User: The target is small ribosomal subunit protein uS17c: MTSKETIGIVVSNKMDKTVTVRVKNPIAHKKYGKIITRTNKYYVHDPSNTCKIGDKVKIQETRPLSKNKRWKIIELIQH

The starting antibody Fv, with heavy (HC) and light (LC) chains each numbered sequentially, is: VH: QVQLQQSGAELVRPGTSVKISCKASGYTFTDYYIGWVKQRPGHGLEWIGDINVSDGTTNYNEKFKGKATLTADTSSSTAYMQLSSLTSEDSAVYFCATHYNRELYWGQGTTLTVSS VL: DIQMTQSSSSFSVSLGDRTTITCKASEDVSNLLAWFQQKPGNAPRLLISGVSRLQTGVPSRFSGSGSGKDYTLSITSLQTEDVATYYCQQLYNDSYTFGGGTKLEIK

Expert: All structures and binding effects here are computed predictions, not measurements.

User: What does the first trial, HC Y33→L, do?

Expert: Predicted binding is greatly reduced. This CDR-H1 tyrosine rests against target D16, K17 and H45, hydrogen-bonds to K69, and bonds to D16 through its backbone. With leucine, the complex cannot be modelled reliably, suggesting that the ring and hydroxyl help anchor it. The starting design remains the running best.

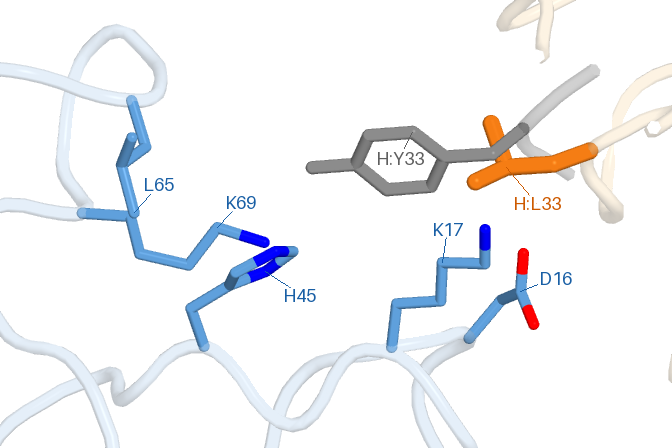
HC Y33→L is shown with the old side chain gray, the new one orange, and target D16, K17, H45, L65 and K69 blue. Dashes in these pictures mark polar contacts in a single prediction; some don't hold up in repeat predictions, and the text doesn't count them.

User: And HC Y32→H, next door?

Expert: It outperforms in silico and becomes the running best. Tyrosine lies against target D16, whereas histidine only grazes it, so the contacts do not explain the gain.

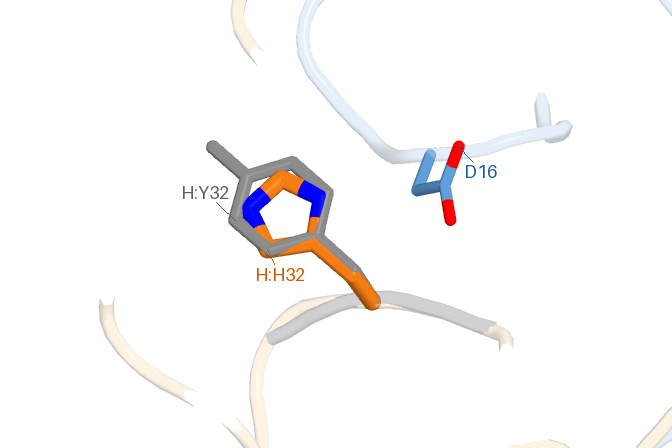
HC Y32→H is shown beside target D16.

User: What about HC R102→L in CDR-H3?

Expert: The predicted effect is strongly negative. Arginine hydrogen-bonds to the backbone of target N13, N49 and C51; leucine's side chain has no donors and merely brushes N49. Other binder contacts with target T50, S66 and K67 also disappear, so arginine may steady the wider interface.

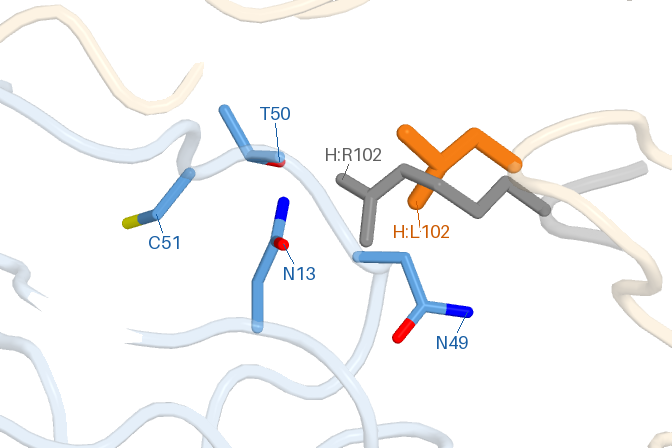
HC R102→L appears with target N13, N49, T50 and C51.

User: How does HC N59→R fare?

Expert: It underperforms in silico. In the running best, this CDR-H2 asparagine hardly reaches target L65. Arginine packs there and hydrogen-bonds to target H45, which HC Y33 now also contacts. These added interactions leave the decline unexplained.

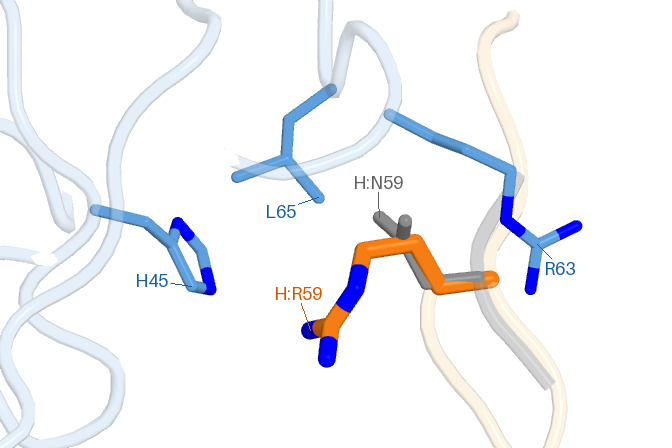
HC N59→R is drawn with target H45, R63 and L65.

User: What happens with HC D31→V?

Expert: Predicted binding is reduced. Both residues only skim target D16 from CDR-H1. The swap trades a charge for a branched hydrophobic group, but the contacts reveal no cause.

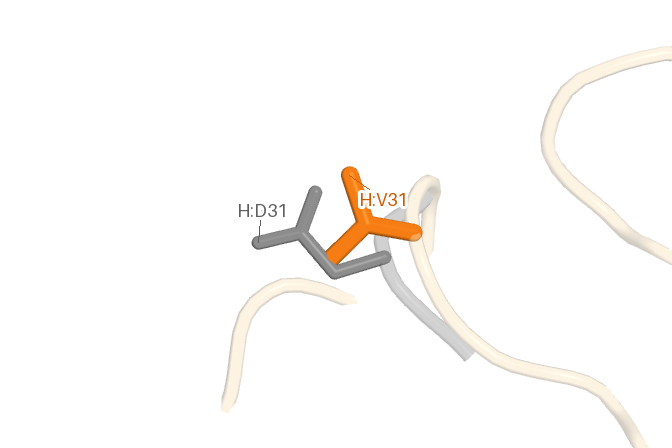
HC D31→V is shown with no target residue close enough to draw.

User: On the light chain, what does LC Y92→F do?

Expert: Predicted binding is essentially unchanged, so tyrosine stays. Either ring at this CDR-L3 position sits against target I74, suggesting that the hydroxyl adds little.

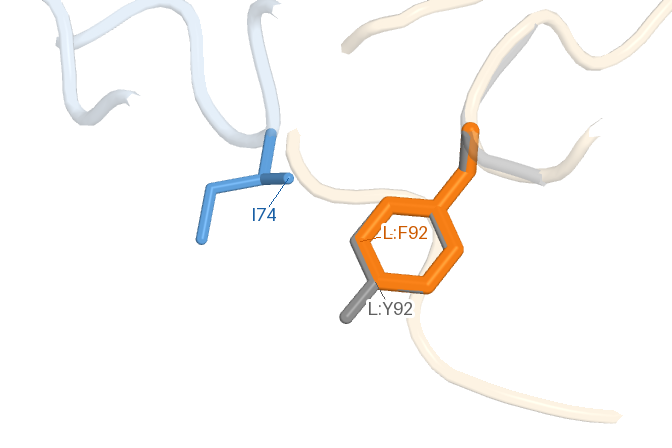
LC Y92→F is shown beside target I74.

User: And LC Y92→N?

Expert: The predicted effect is about neutral, and the swap is not kept. Asparagine replaces packing against target I74 with a hydrogen bond to its backbone, while LC D94 gains a salt bridge to target K72. These polar contacts may offset the missing ring.

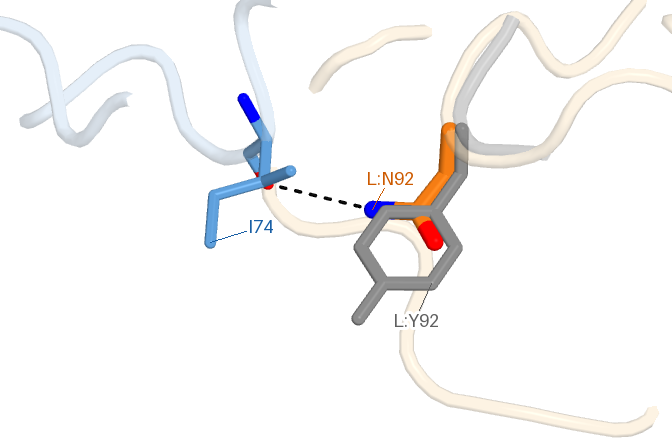
LC Y92→N appears with target I74.

User: What about LC Y92→D?

Expert: This one underperforms in silico. Aspartate makes only glancing contact with target K72 and I74. It gives up the ring's packing and, unlike asparagine, cannot donate a side-chain hydrogen bond to a backbone carbonyl, which may account for the difference.

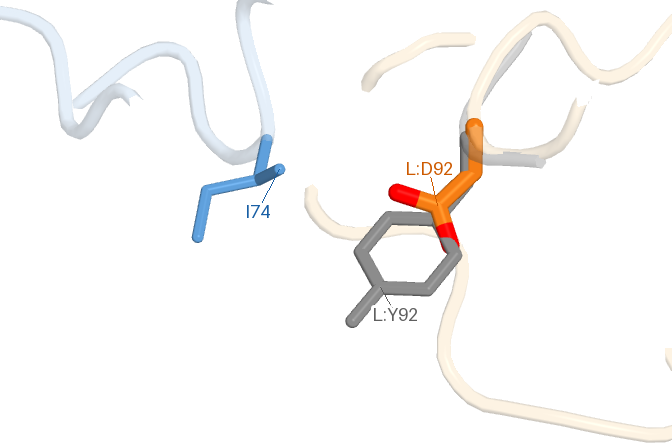
LC Y92→D is drawn beside target I74.

User: How does HC R102→H compare with the running best?

Expert: Predicted binding is reduced. Histidine just brushes target N13 and N49, losing arginine's backbone hydrogen bonds, and the contacts with target T50, S66 and K67 vanish again. Polarity alone seems insufficient without arginine's reach and multiple donors.

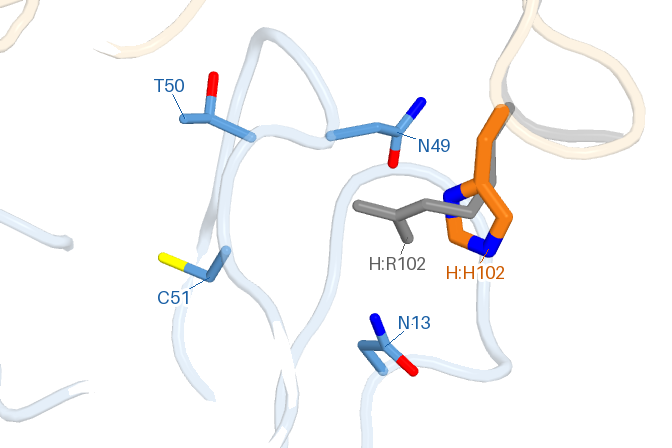
HC R102→H appears with target N13, N49, T50 and C51.

User: What comes of LC L91→F?

Expert: The predicted effect is positive, and the swap joins HC Y32→H in the running best. Leucine in CDR-L3 contacts target P47; phenylalanine covers both P47 and S48. Aromatic rings pack well against proline, which may outweigh the loss of HC H99's contact with target S48 and HC T57's with target S66.

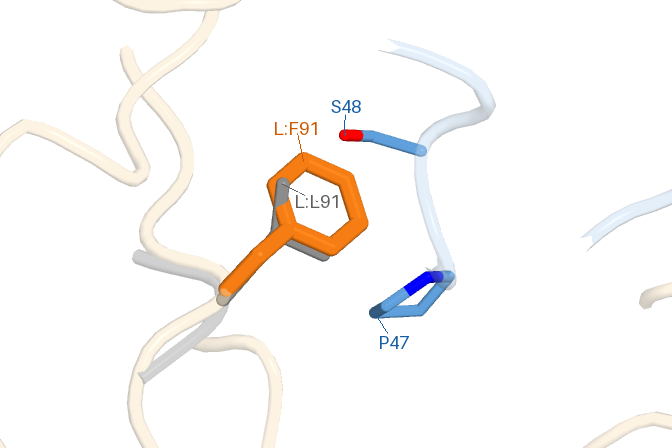
LC L91→F is shown with target P47 and S48.

User: And LC L32→A in CDR-L1?

Expert: It underperforms by a wide margin in silico. Leucine lies across target strand residues I73, I74 and E75, while alanine holds no lasting contact. The backbone hydrogen bond between LC S30 and target L76 also goes. Leucine's bulk probably seats the loop on this strand, and new HC contacts with target D16, K17 and S48 do not compensate.

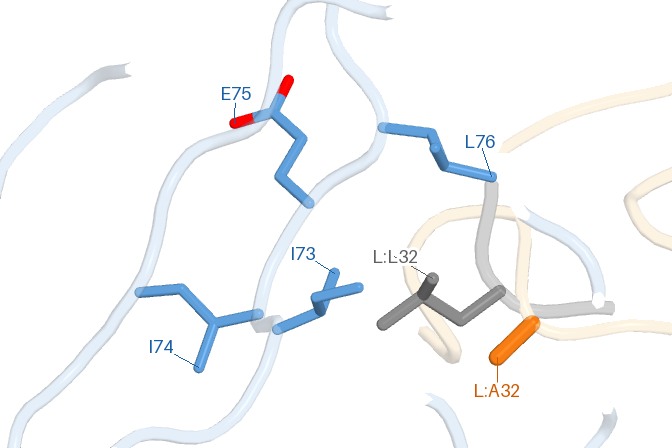
LC L32→A appears with target I73, I74, E75 and L76.

User: What does LC R53→P do in CDR-L2?

Expert: Predicted binding is sharply reduced. Arginine forms a salt bridge with target D55, hydrogen-bonds to the T50 backbone, and lies against L76 and the like-charged K52. Proline contacts only target H79, and LC N31 loses its bond to the target L76 backbone. Both the lost charge and proline's rigidity could contribute.

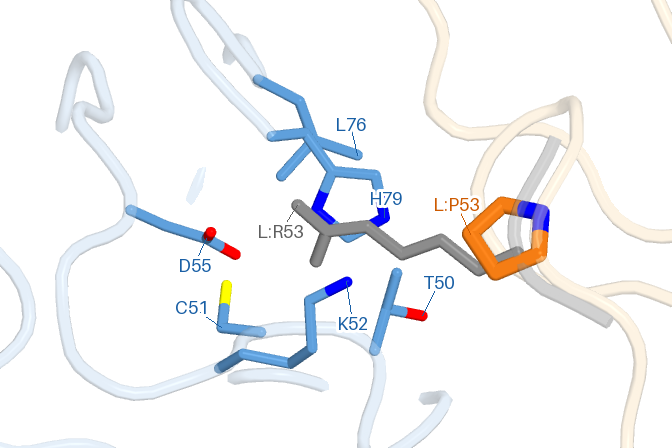
LC R53→P is drawn with target T50, C51, K52, D55, L76 and H79.

User: How about LC Y96→P?

Expert: The predicted effect is large and negative. Tyrosine rests against target P47, whereas proline makes no persistent contact, and LC F91 loses its hold on P47 too. The two aromatics may work together, or proline may distort CDR-L3.

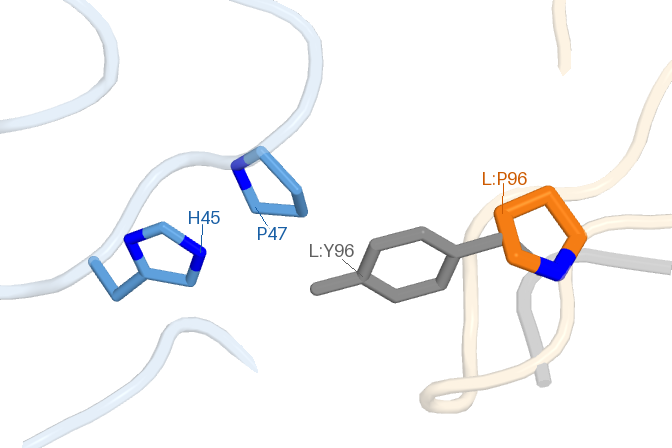
LC Y96→P appears with target H45 and P47.

User: What happens with LC Y92→R?

Expert: Predicted binding is improved, and the swap enters the running best. Arginine packs against target I74, as tyrosine does, and also hydrogen-bonds to its backbone, as asparagine does. A long aliphatic stem ending in donors plausibly lets one residue do both jobs.

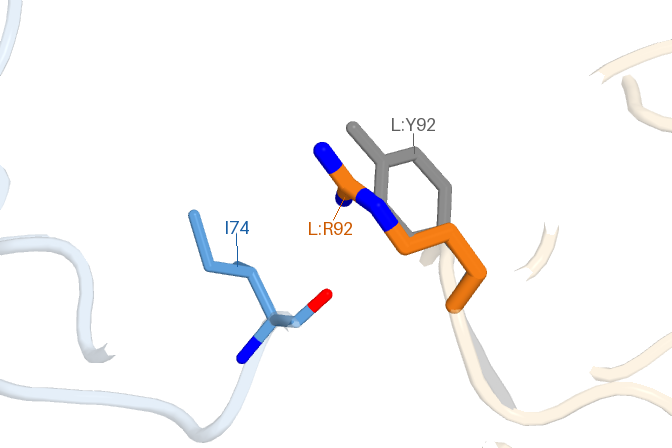
LC Y92→R is shown beside target I74.

User: And LC L32→Y?

Expert: It underperforms severely in silico. Leucine fits against target I73, I74 and E75, but tyrosine yields no dependable model of the complex. Taken with the alanine trial, this suggests a site suited to a medium-sized hydrophobic side chain.

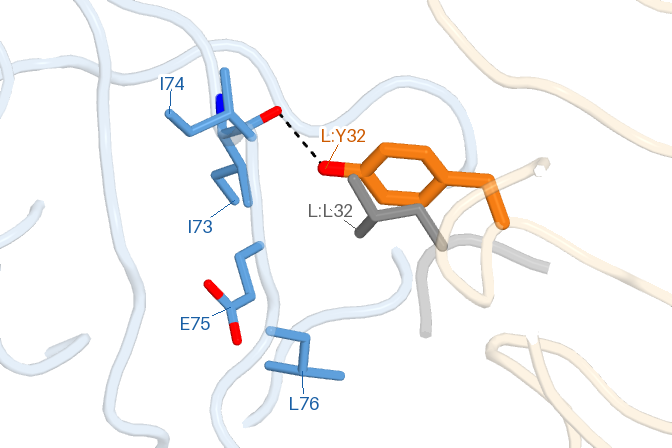
LC L32→Y appears with target I73, I74, E75 and L76.

User: What does LC V51→T do?

Expert: Predicted binding is about the same, so valine stays. Neither residue steadily contacts the target from CDR-L2. Nearby, LC S49 switches from packing to hydrogen bonding with target T50, and the LC G50 backbone also bonds to T50, without evident net benefit.

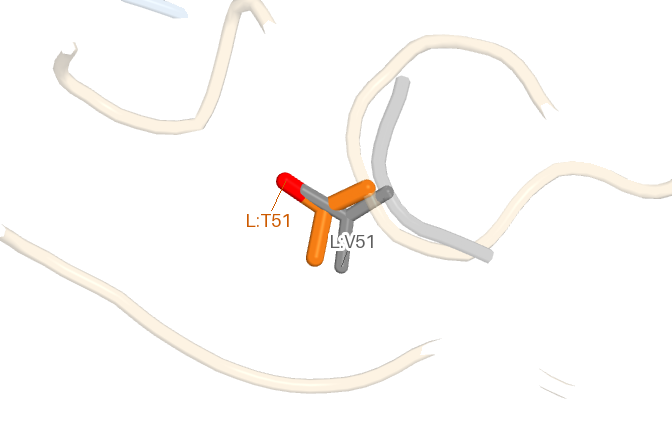
LC V51→T is shown with no target residue near enough to draw.

User: And HC S54→R?

Expert: The predicted effect is roughly neutral, and serine stays. Neither side chain at this CDR-H2 position keeps contact with the target, so the added charge probably lacks a partner.

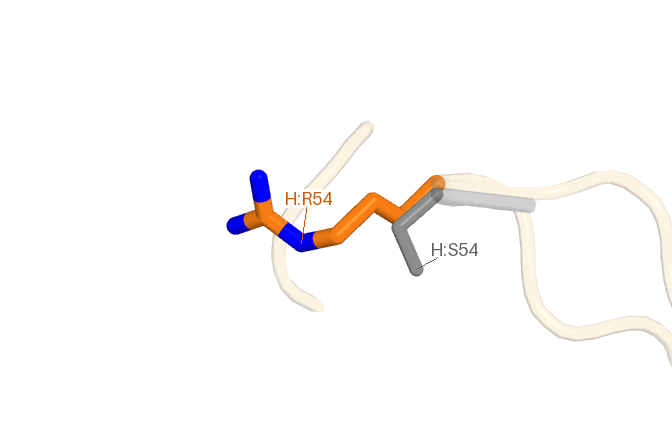
HC S54→R appears with no target residue within drawing range.

User: Which design is best overall?

Expert: The design carrying HC Y32→H + LC L91→F + LC Y92→R far outperforms the start in silico, and its interface is predicted with confidence. Its sequence is: VH: QVQLQQSGAELVRPGTSVKISCKASGYTFTDHYIGWVKQRPGHGLEWIGDINVSDGTTNYNEKFKGKATLTADTSSSTAYMQLSSLTSEDSAVYFCATHYNRELYWGQGTTLTVSS VL: DIQMTQSSSSFSVSLGDRTTITCKASEDVSNLLAWFQQKPGNAPRLLISGVSRLQTGVPSRFSGSGSGKDYTLSITSLQTEDVATYYCQQFRNDSYTFGGGTKLEIK

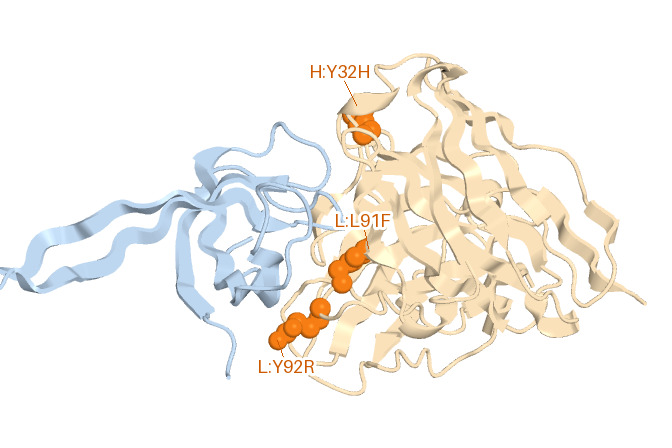
The whole final complex shows the target in pale blue, the binder in pale orange, and side chains differing from the start as orange spheres.

User: What does this target want from a binder?

Expert: Along the target's loops, the predictions favor tyrosine at HC 33 against D16, K17 and K69, arginine at HC 102 reaching the backbone of N13, N49 and C51, and aromatics at LC 91 and LC 96 around P47. Along its strands, they favor a leucine-sized hydrophobe at LC 32 over I73 to E75, arginine at LC 53 paired with D55, and a side chain at LC 92, such as arginine, that both packs against I74 and bonds to its backbone. Histidine is preferred to tyrosine at HC 32, for unclear reasons.

The predictions argue against leucine at HC 33, shorter replacements for HC R102, tiny or bulky residues at LC 32, proline at LC 53 or LC 96, and aspartate at LC 92. Valine at HC 31 and arginine at HC 59 are also disfavored, the latter despite making extra contacts.